# Shaping an antibody interface against a DUF4248 protein

The target is a DUF4248 domain-containing protein from Bacteroidota, possibly just one domain of it.

Target sequence: MMPIIFDDEQLPKVKAYYKYELAEMYCVCTKTFSAWIHMYFEELQQFGYTKHTKLLRPEIVKFLFERLGEP

Starting antibody Fv: VH: EVQLVQSGAEVKKPGSSVKVSCKASGYIPRIVILSWVRQAPGQGLEWMGEINNLLGTIYYAQKFQGRVTITADESTSTAYMELSSLRSEDTAVYYCARTISVRTKALGYWGQGTLVTVSS VL: NFMLTQPHSVSESPGKTVTISCTRSSGSIRSNAVQWYQQRPGSAPTTVIYRNSRRFSGVPDRFSGSIDSSSNSASLTISGLKTEDEADYYCQSYDSSINYVVFGGGTKLTVL

The site combines helical residues, including Tyr26, Trp36, Met39, Tyr40 and Glu66 to Leu68, with loops near both ends of the target, including Leu11, Glu70 and Pro71. Numbering is sequential along each chain. All structures and outcomes here come from computation, not experiment. Each step edits the incumbent, the best design so far.

## CDR-H3 and the light-chain loops

Step 1. Heavy-chain Ile100 shares a backbone hydrogen bond with target Glu70. Is complex formation favoured or disfavoured by Ile100→Arg?

Result: Disfavoured, in the prediction. Arginine keeps the bond and adds packing and a salt bridge with Glu70. These gains do not explain the setback; the cost of partly burying a charge may outweigh them.

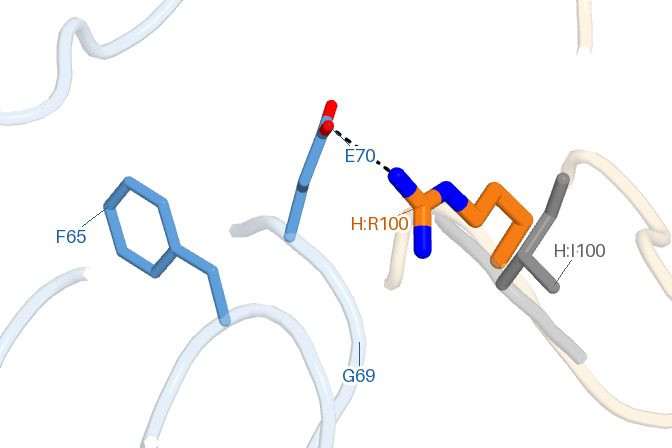
Heavy-chain Ile100→Arg, with the old side chain gray, the new one orange, and target Phe65, Gly69 and Glu70 blue. Throughout, dashed lines are the polar contacts of just the one model drawn; a bond that most other predictions lack is treated as absent in the text.

Step 2. Heavy-chain Arg103 rests against target Pro71 and bonds to it backbone to backbone. Which binds more strongly, Arg103→Gly or the incumbent?

Result: Neither; their predicted binding looks equivalent. Glycine only grazes target Glu70 and Pro71, suggesting that arginine contributes little in this pose. The incumbent stays.

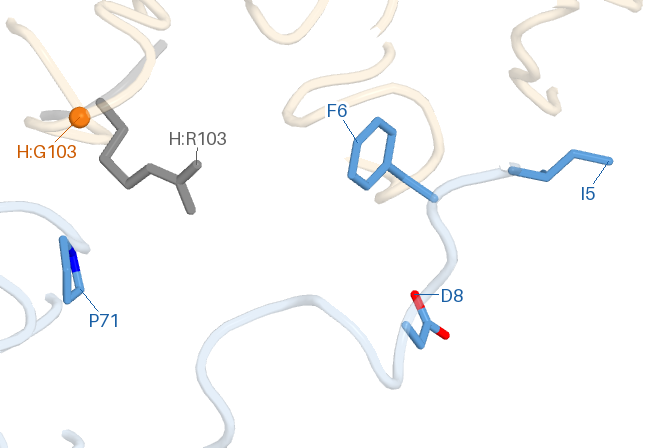
Heavy-chain Arg103→Gly near target Phe6, Asp8 and Pro71.

Step 3. Light-chain Arg51 lies against target Leu11 and Pro12, forms a salt bridge with Glu70 and hydrogen-bonds to the Pro71 backbone. Does Arg51→Leu reduce binding?

Result: No, predicted binding holds. Leucine retains only the Leu11 contact, so the polar links seem dispensable in this design. With no gain, arginine stays.

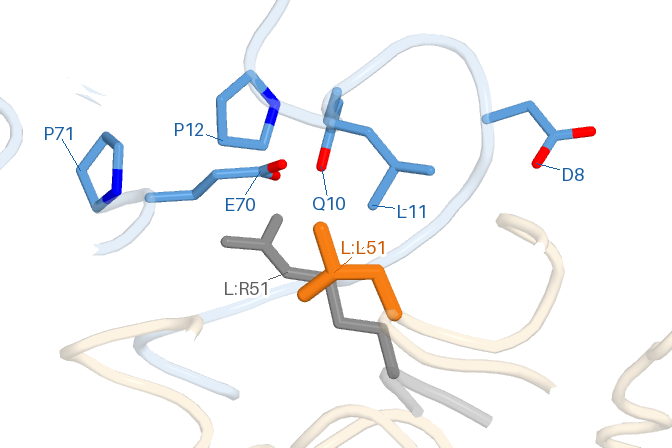
Light-chain Arg51→Leu with target Leu11, Pro12, Glu70 and Pro71.

Step 4. Light-chain Ala33 has no lasting contact with the target. How does Ala33→Gly affect the bound state?

Result: Its modelled stability is essentially unaltered. Glycine brushes target Phe6, and nearby light-chain residues gain backbone bonds to target Ile4 and Phe6. Heavy-chain Arg103 loses its bond to target Pro71, perhaps cancelling the benefit.

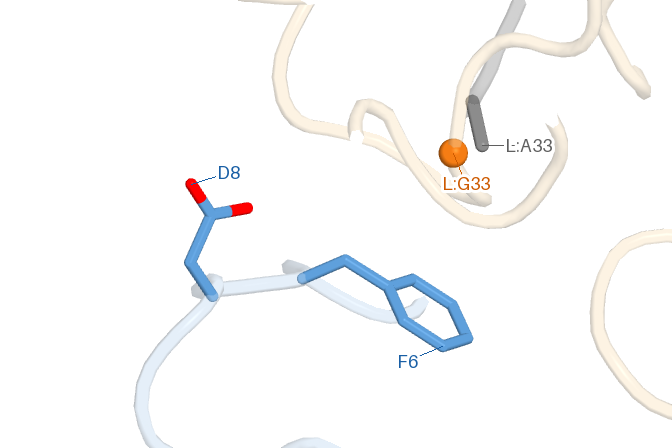
Light-chain Ala33→Gly near target Phe6 and Asp8.

Step 5. The same unengaged light-chain alanine now becomes larger and branched. Is complex formation favoured or disfavoured by Ala33→Ile?

Result: Favoured, as computed, and this variant becomes the incumbent. Isoleucine makes no persistent target contact either, but heavy-chain Ile28 gains packing against target Tyr40, Glu43 and Phe63. The benefit is probably indirect, perhaps a change in how the antibody loops sit.

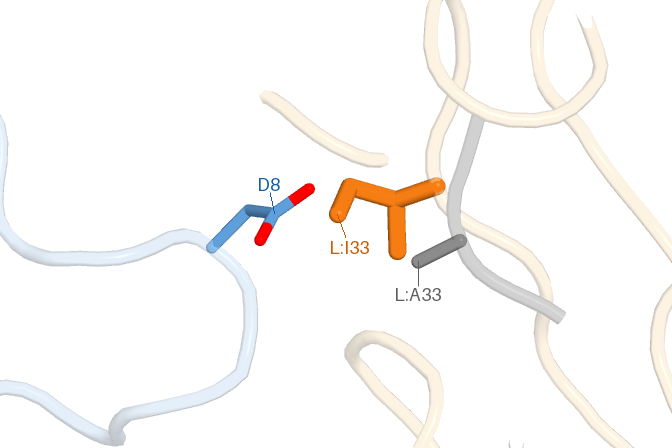
Light-chain Ala33→Ile with target Asp8.

## Heavy-chain loops against the helices

Step 6. In the new incumbent, heavy-chain Arg103 lies against target Tyr26, Cys27 and Pro71 and hydrogen-bonds to the backbones of Met25 and Pro71. Which now binds more strongly, Arg103→Gly or the incumbent?

Result: The incumbent is predicted to bind more strongly. Glycine keeps only the Pro71 backbone bond. A previously harmless edit now has a cost, probably because arginine has more contacts to lose.

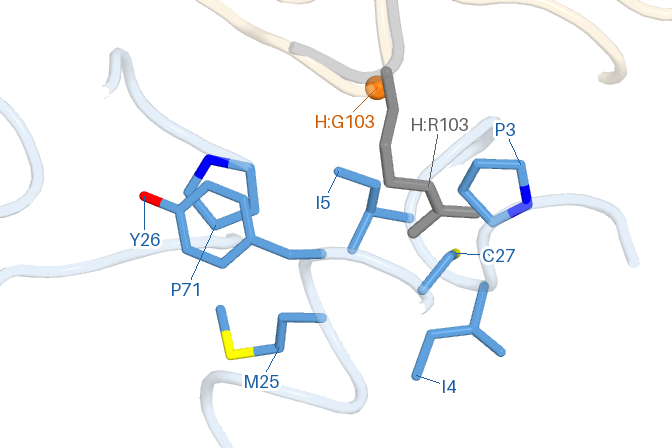
Heavy-chain Arg103→Gly with target Met25, Tyr26, Cys27 and Pro71.

Step 7. Does heavy-chain Arg103→Ile, which puts a hydrophobic side chain by that same Tyr26, Cys27 and Pro71 patch of the target, reduce binding?

Result: No, computed binding holds, though the edit is not adopted. Isoleucine covers the patch, keeps the Pro71 backbone bond and reaches target Ile4. Packing seems to matter more than charge here.

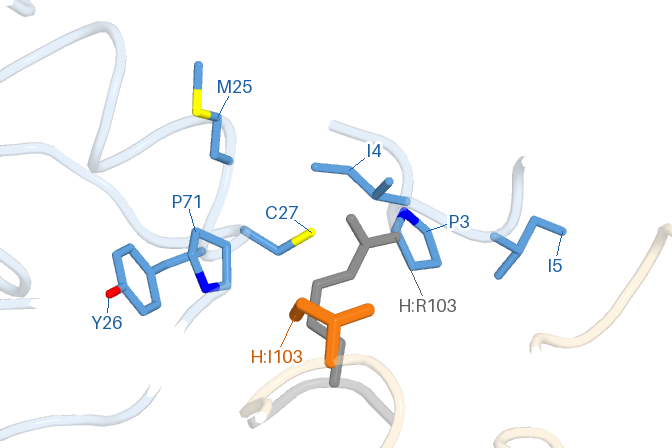
Heavy-chain Arg103→Ile with target Ile4, Tyr26, Cys27 and Pro71.

Step 8. Heavy-chain Val32 sits against target Leu68. What is the impact of Val32→Met on the bound state?

Result: The modelled bound state is destabilised. Methionine touches both Leu68 and target Tyr40, but heavy-chain Ile28 loses target Phe63 and heavy-chain Leu54 loses target Met39. The longer side chain may unsettle the surrounding packing.

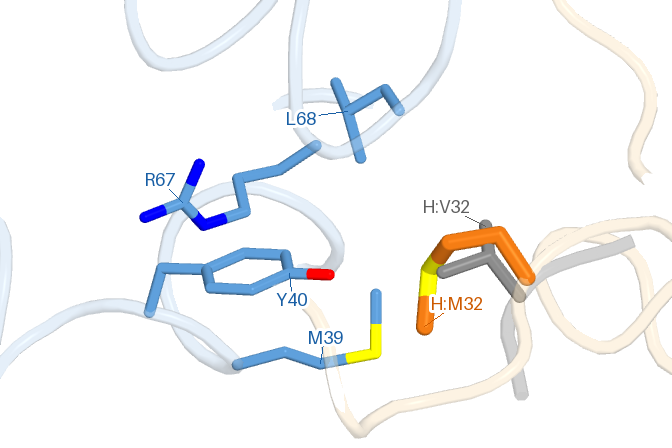
Heavy-chain Val32→Met with target Met39, Tyr40 and Leu68.

Step 9. Heavy-chain Arg103 still spans target Tyr26, Cys27 and Pro71. Is complex formation favoured or disfavoured by Arg103→Tyr?

Result: Disfavoured, according to the prediction. Tyrosine covers the patch and bonds to the Tyr26 backbone, but both this position and heavy-chain Ser101 lose their hydrogen bonds to Pro71. A rigid ring may fit less well than an aliphatic chain.

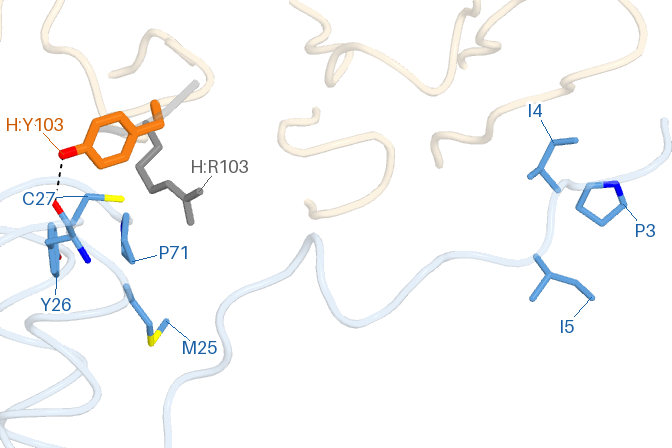
Heavy-chain Arg103→Tyr with target Tyr26, Cys27 and Pro71.

Step 10. Heavy-chain Arg103→Ala leaves a methyl group facing that patch. Which binds more strongly, the variant or the incumbent?

Result: The incumbent, by a wide predicted margin. Alanine keeps only the Pro71 backbone bond, and heavy-chain Ile28 loses target Tyr40, Glu43 and Phe63. Like glycine, alanine is probably too short to cover the patch.

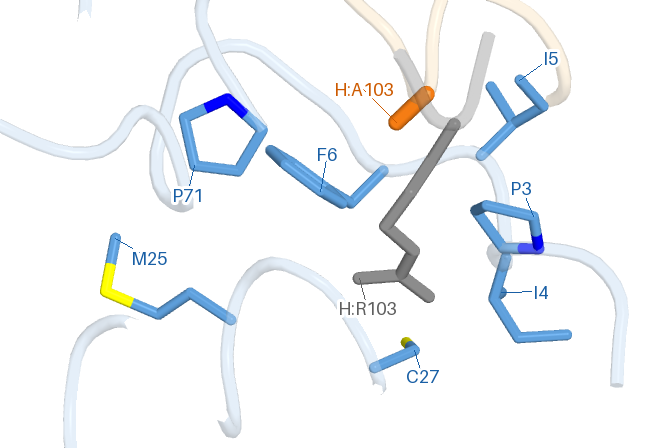
Heavy-chain Arg103→Ala with target Met25, Cys27 and Pro71.

## CDR-H1 and the base of CDR-H3

Step 11. Heavy-chain Ile28 contacts target Tyr40, Glu43, Phe63 and Arg67. Does Ile28→Thr reduce binding?

Result: No, binding is expected to hold. Threonine touches only Glu43 but hydrogen-bonds to it, which may offset the lost packing. The incumbent stays.

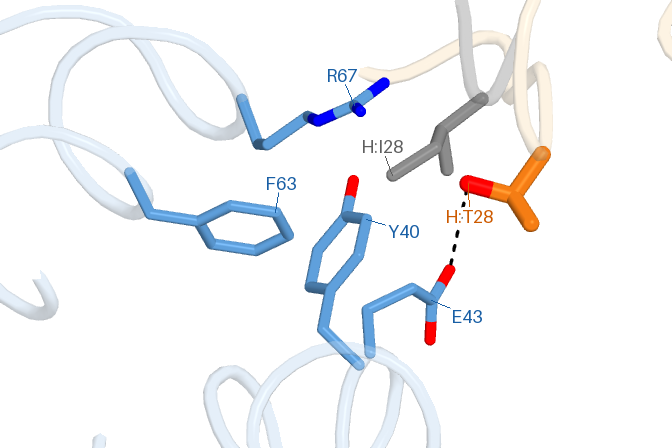
Heavy-chain Ile28→Thr with target Tyr40, Glu43, Phe63 and Arg67.

Step 12. Heavy-chain Thr99 only skims target Gly69. How would you characterise the impact of Thr99→Met on the bound state?

Result: The computed bound state is greatly destabilised. Methionine also just skims Gly69, but the antibody shifts and heavy-chain Ile28 loses target Tyr40, Glu43 and Phe63. Threonine may support the shape of CDR-H3 from within.

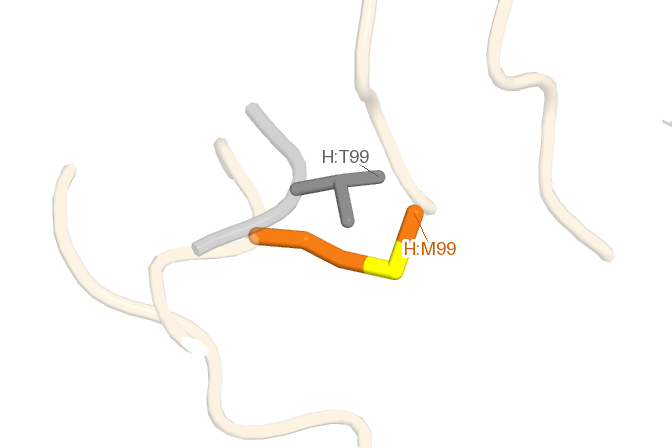
Heavy-chain Thr99→Met, with no target residue near enough to draw.

Step 13. Heavy-chain Ile28 remains among target Tyr40, Glu43, Phe63 and Arg67. Is complex formation favoured or disfavoured by Ile28→Gln?

Result: Neither; predicted formation is about the same, and isoleucine stays. Glutamine leans on Arg67 and bonds to the backbone of target Glu66. Again, a polar contact appears able to replace some packing.

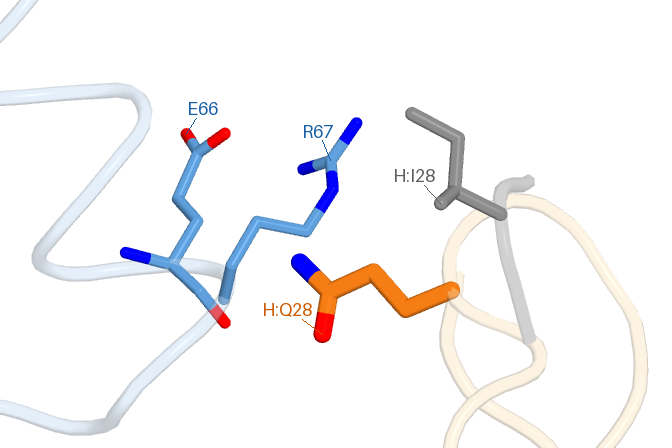
Heavy-chain Ile28→Gln with target Glu66 and Arg67, the old binder overlaid on the new pose.

Step 14. Heavy-chain Val32→Tyr introduces a ring where valine meets target Leu68. Which binds more strongly, the variant or the incumbent?

Result: The incumbent is predicted to bind far more strongly. Tyrosine finds no stable target contact, the pose moves, and heavy-chain Ile28 loses much of its packing. Together with methionine, this suggests there is little spare room here.

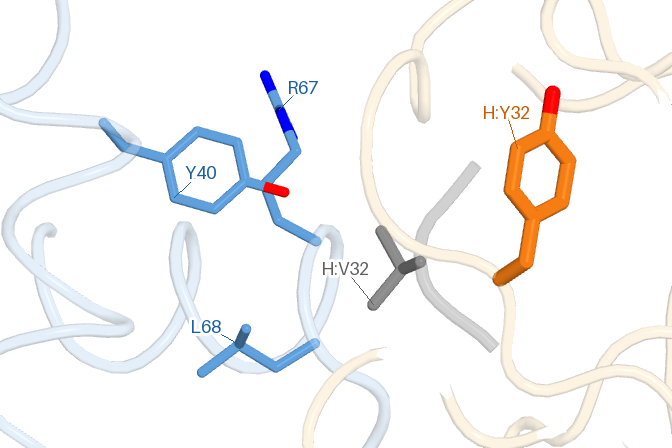
Heavy-chain Val32→Tyr with target Tyr40, Arg67 and Leu68.

## Around the target's loops

Step 15. In the incumbent, light-chain Arg54 rests on target Leu11. Does Arg54→Tyr reduce binding?

Result: No, it increases predicted binding, and the edit is carried forward. Tyrosine covers target Gln10 as well as Leu11. Target Asp8 gains a salt bridge with heavy-chain Arg103 and contact with heavy-chain Thr104, while light-chain Ile33 reaches target Glu9. The ring may offer leucine a better nonpolar surface and help settle this loop against both chains.

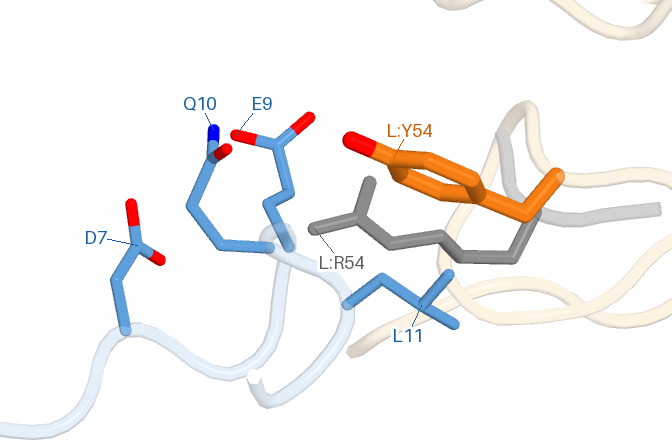
Light-chain Arg54→Tyr with target Glu9, Gln10 and Leu11.

Step 16. Heavy-chain Ser101 now makes only glancing contact with target Glu70 and Pro71. How does Ser101→Thr affect the bound state?

Result: The modelled bound state is stabilised, giving a new incumbent. Threonine itself only brushes Glu70, but heavy-chain Arg103 gains packing with target Tyr26, and light-chain Arg51 with target Phe6. The branched side chain may steady CDR-H3 and so help its neighbours.

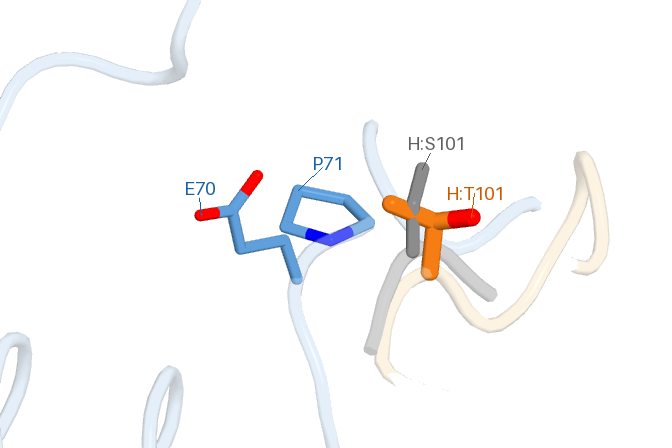
Heavy-chain Ser101→Thr with target Glu70 and Pro71.

Step 17. Light-chain Arg51 now touches target Phe6, Glu9 and Leu11, bonds to the Asp8 and Pro71 backbones, and forms a salt bridge with Glu70. Is complex formation favoured or disfavoured by Arg51→Lys?

Result: Strongly disfavoured, as computed. Lysine keeps the salt bridge and Leu11 but loses both backbone bonds and the Phe6 and Glu9 contacts. Heavy-chain Arg103 also loses its salt bridge with Asp8. Leucine is tolerated in the starting design, but this richer network seems to need arginine's broad, hydrogen-bonding guanidinium group.

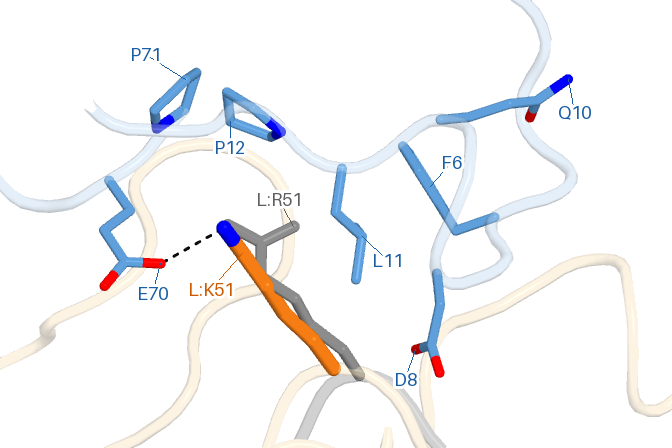
Light-chain Arg51→Lys with target Phe6, Asp8, Leu11, Glu70 and Pro71.

Step 18. Light-chain Ile33 now lies against target Asp8 and Glu9. Which binds more strongly, Ile33→Tyr or the incumbent?

Result: The incumbent, in the prediction. Tyrosine keeps Asp8 and bonds to the backbone of target Phe6, but gives up Glu9, and heavy-chain Arg103 and Thr104 lose their links to Asp8. The ring may nudge the target loop out of place.

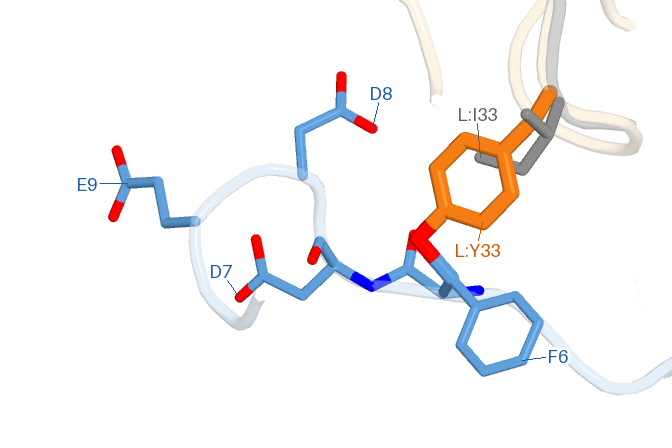
Light-chain Ile33→Tyr with target Phe6, Asp8 and Glu9.

## The whole interface

The best design carries heavy-chain Ser101→Thr and light-chain Ala33→Ile/Arg54→Tyr. Its predicted binding is far better than that of the starting design, and its interface is modelled with confidence.

Final sequence: VH: EVQLVQSGAEVKKPGSSVKVSCKASGYIPRIVILSWVRQAPGQGLEWMGEINNLLGTIYYAQKFQGRVTITADESTSTAYMELSSLRSEDTAVYYCARTITVRTKALGYWGQGTLVTVSS VL: NFMLTQPHSVSESPGKTVTISCTRSSGSIRSNIVQWYQQRPGSAPTTVIYRNSYRFSGVPDRFSGSIDSSSNSASLTISGLKTEDEADYYCQSYDSSINYVVFGGGTKLTVL

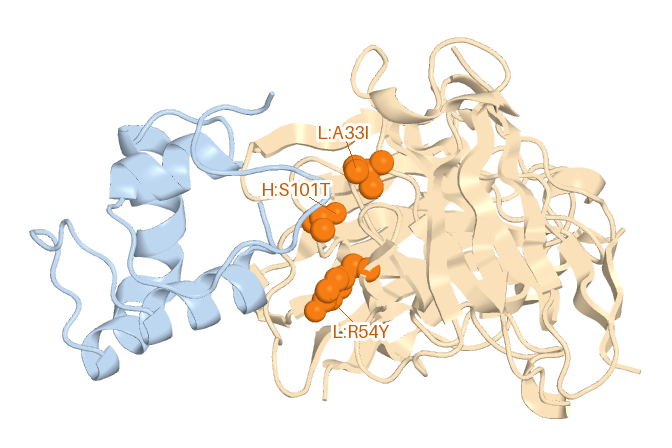
The final complex, with the target pale blue, the binder pale orange and the side chains that differ from the start as orange spheres.

What does this target want from a binder? The predictions favour hydrophobic cover on its helices, with heavy-chain Val32 on target Leu68 and heavy-chain Leu54 on target Trp36, Met39 and Leu68. Target Glu70 is held by backbone bonds from heavy-chain Ile100 and Val102, and by light-chain Tyr50 and Arg51. The roles of the binder's Leu54, Val102 and Tyr50 rest on modelled contacts alone, since no step edits them.

On the heavy chain, the predictions favour compact valine at 32, threonine at 99 and 101, and arginine at 103 to reach target Tyr26, Cys27 and Asp8, although isoleucine matches it in an earlier design. Position 28 accepts isoleucine, threonine or glutamine. On the light chain, they favour isoleucine at 33 beside target Asp8 and Glu9, tyrosine at 54 over target Leu11, and arginine at 51 linking the loops at the target's two ends.

They disfavour extra bulk at heavy-chain 32 and 99, arginine at heavy-chain 100, tiny side chains or tyrosine at heavy-chain 103 once it is engaged, tyrosine at light-chain 33, and lysine as a stand-in for light-chain Arg51.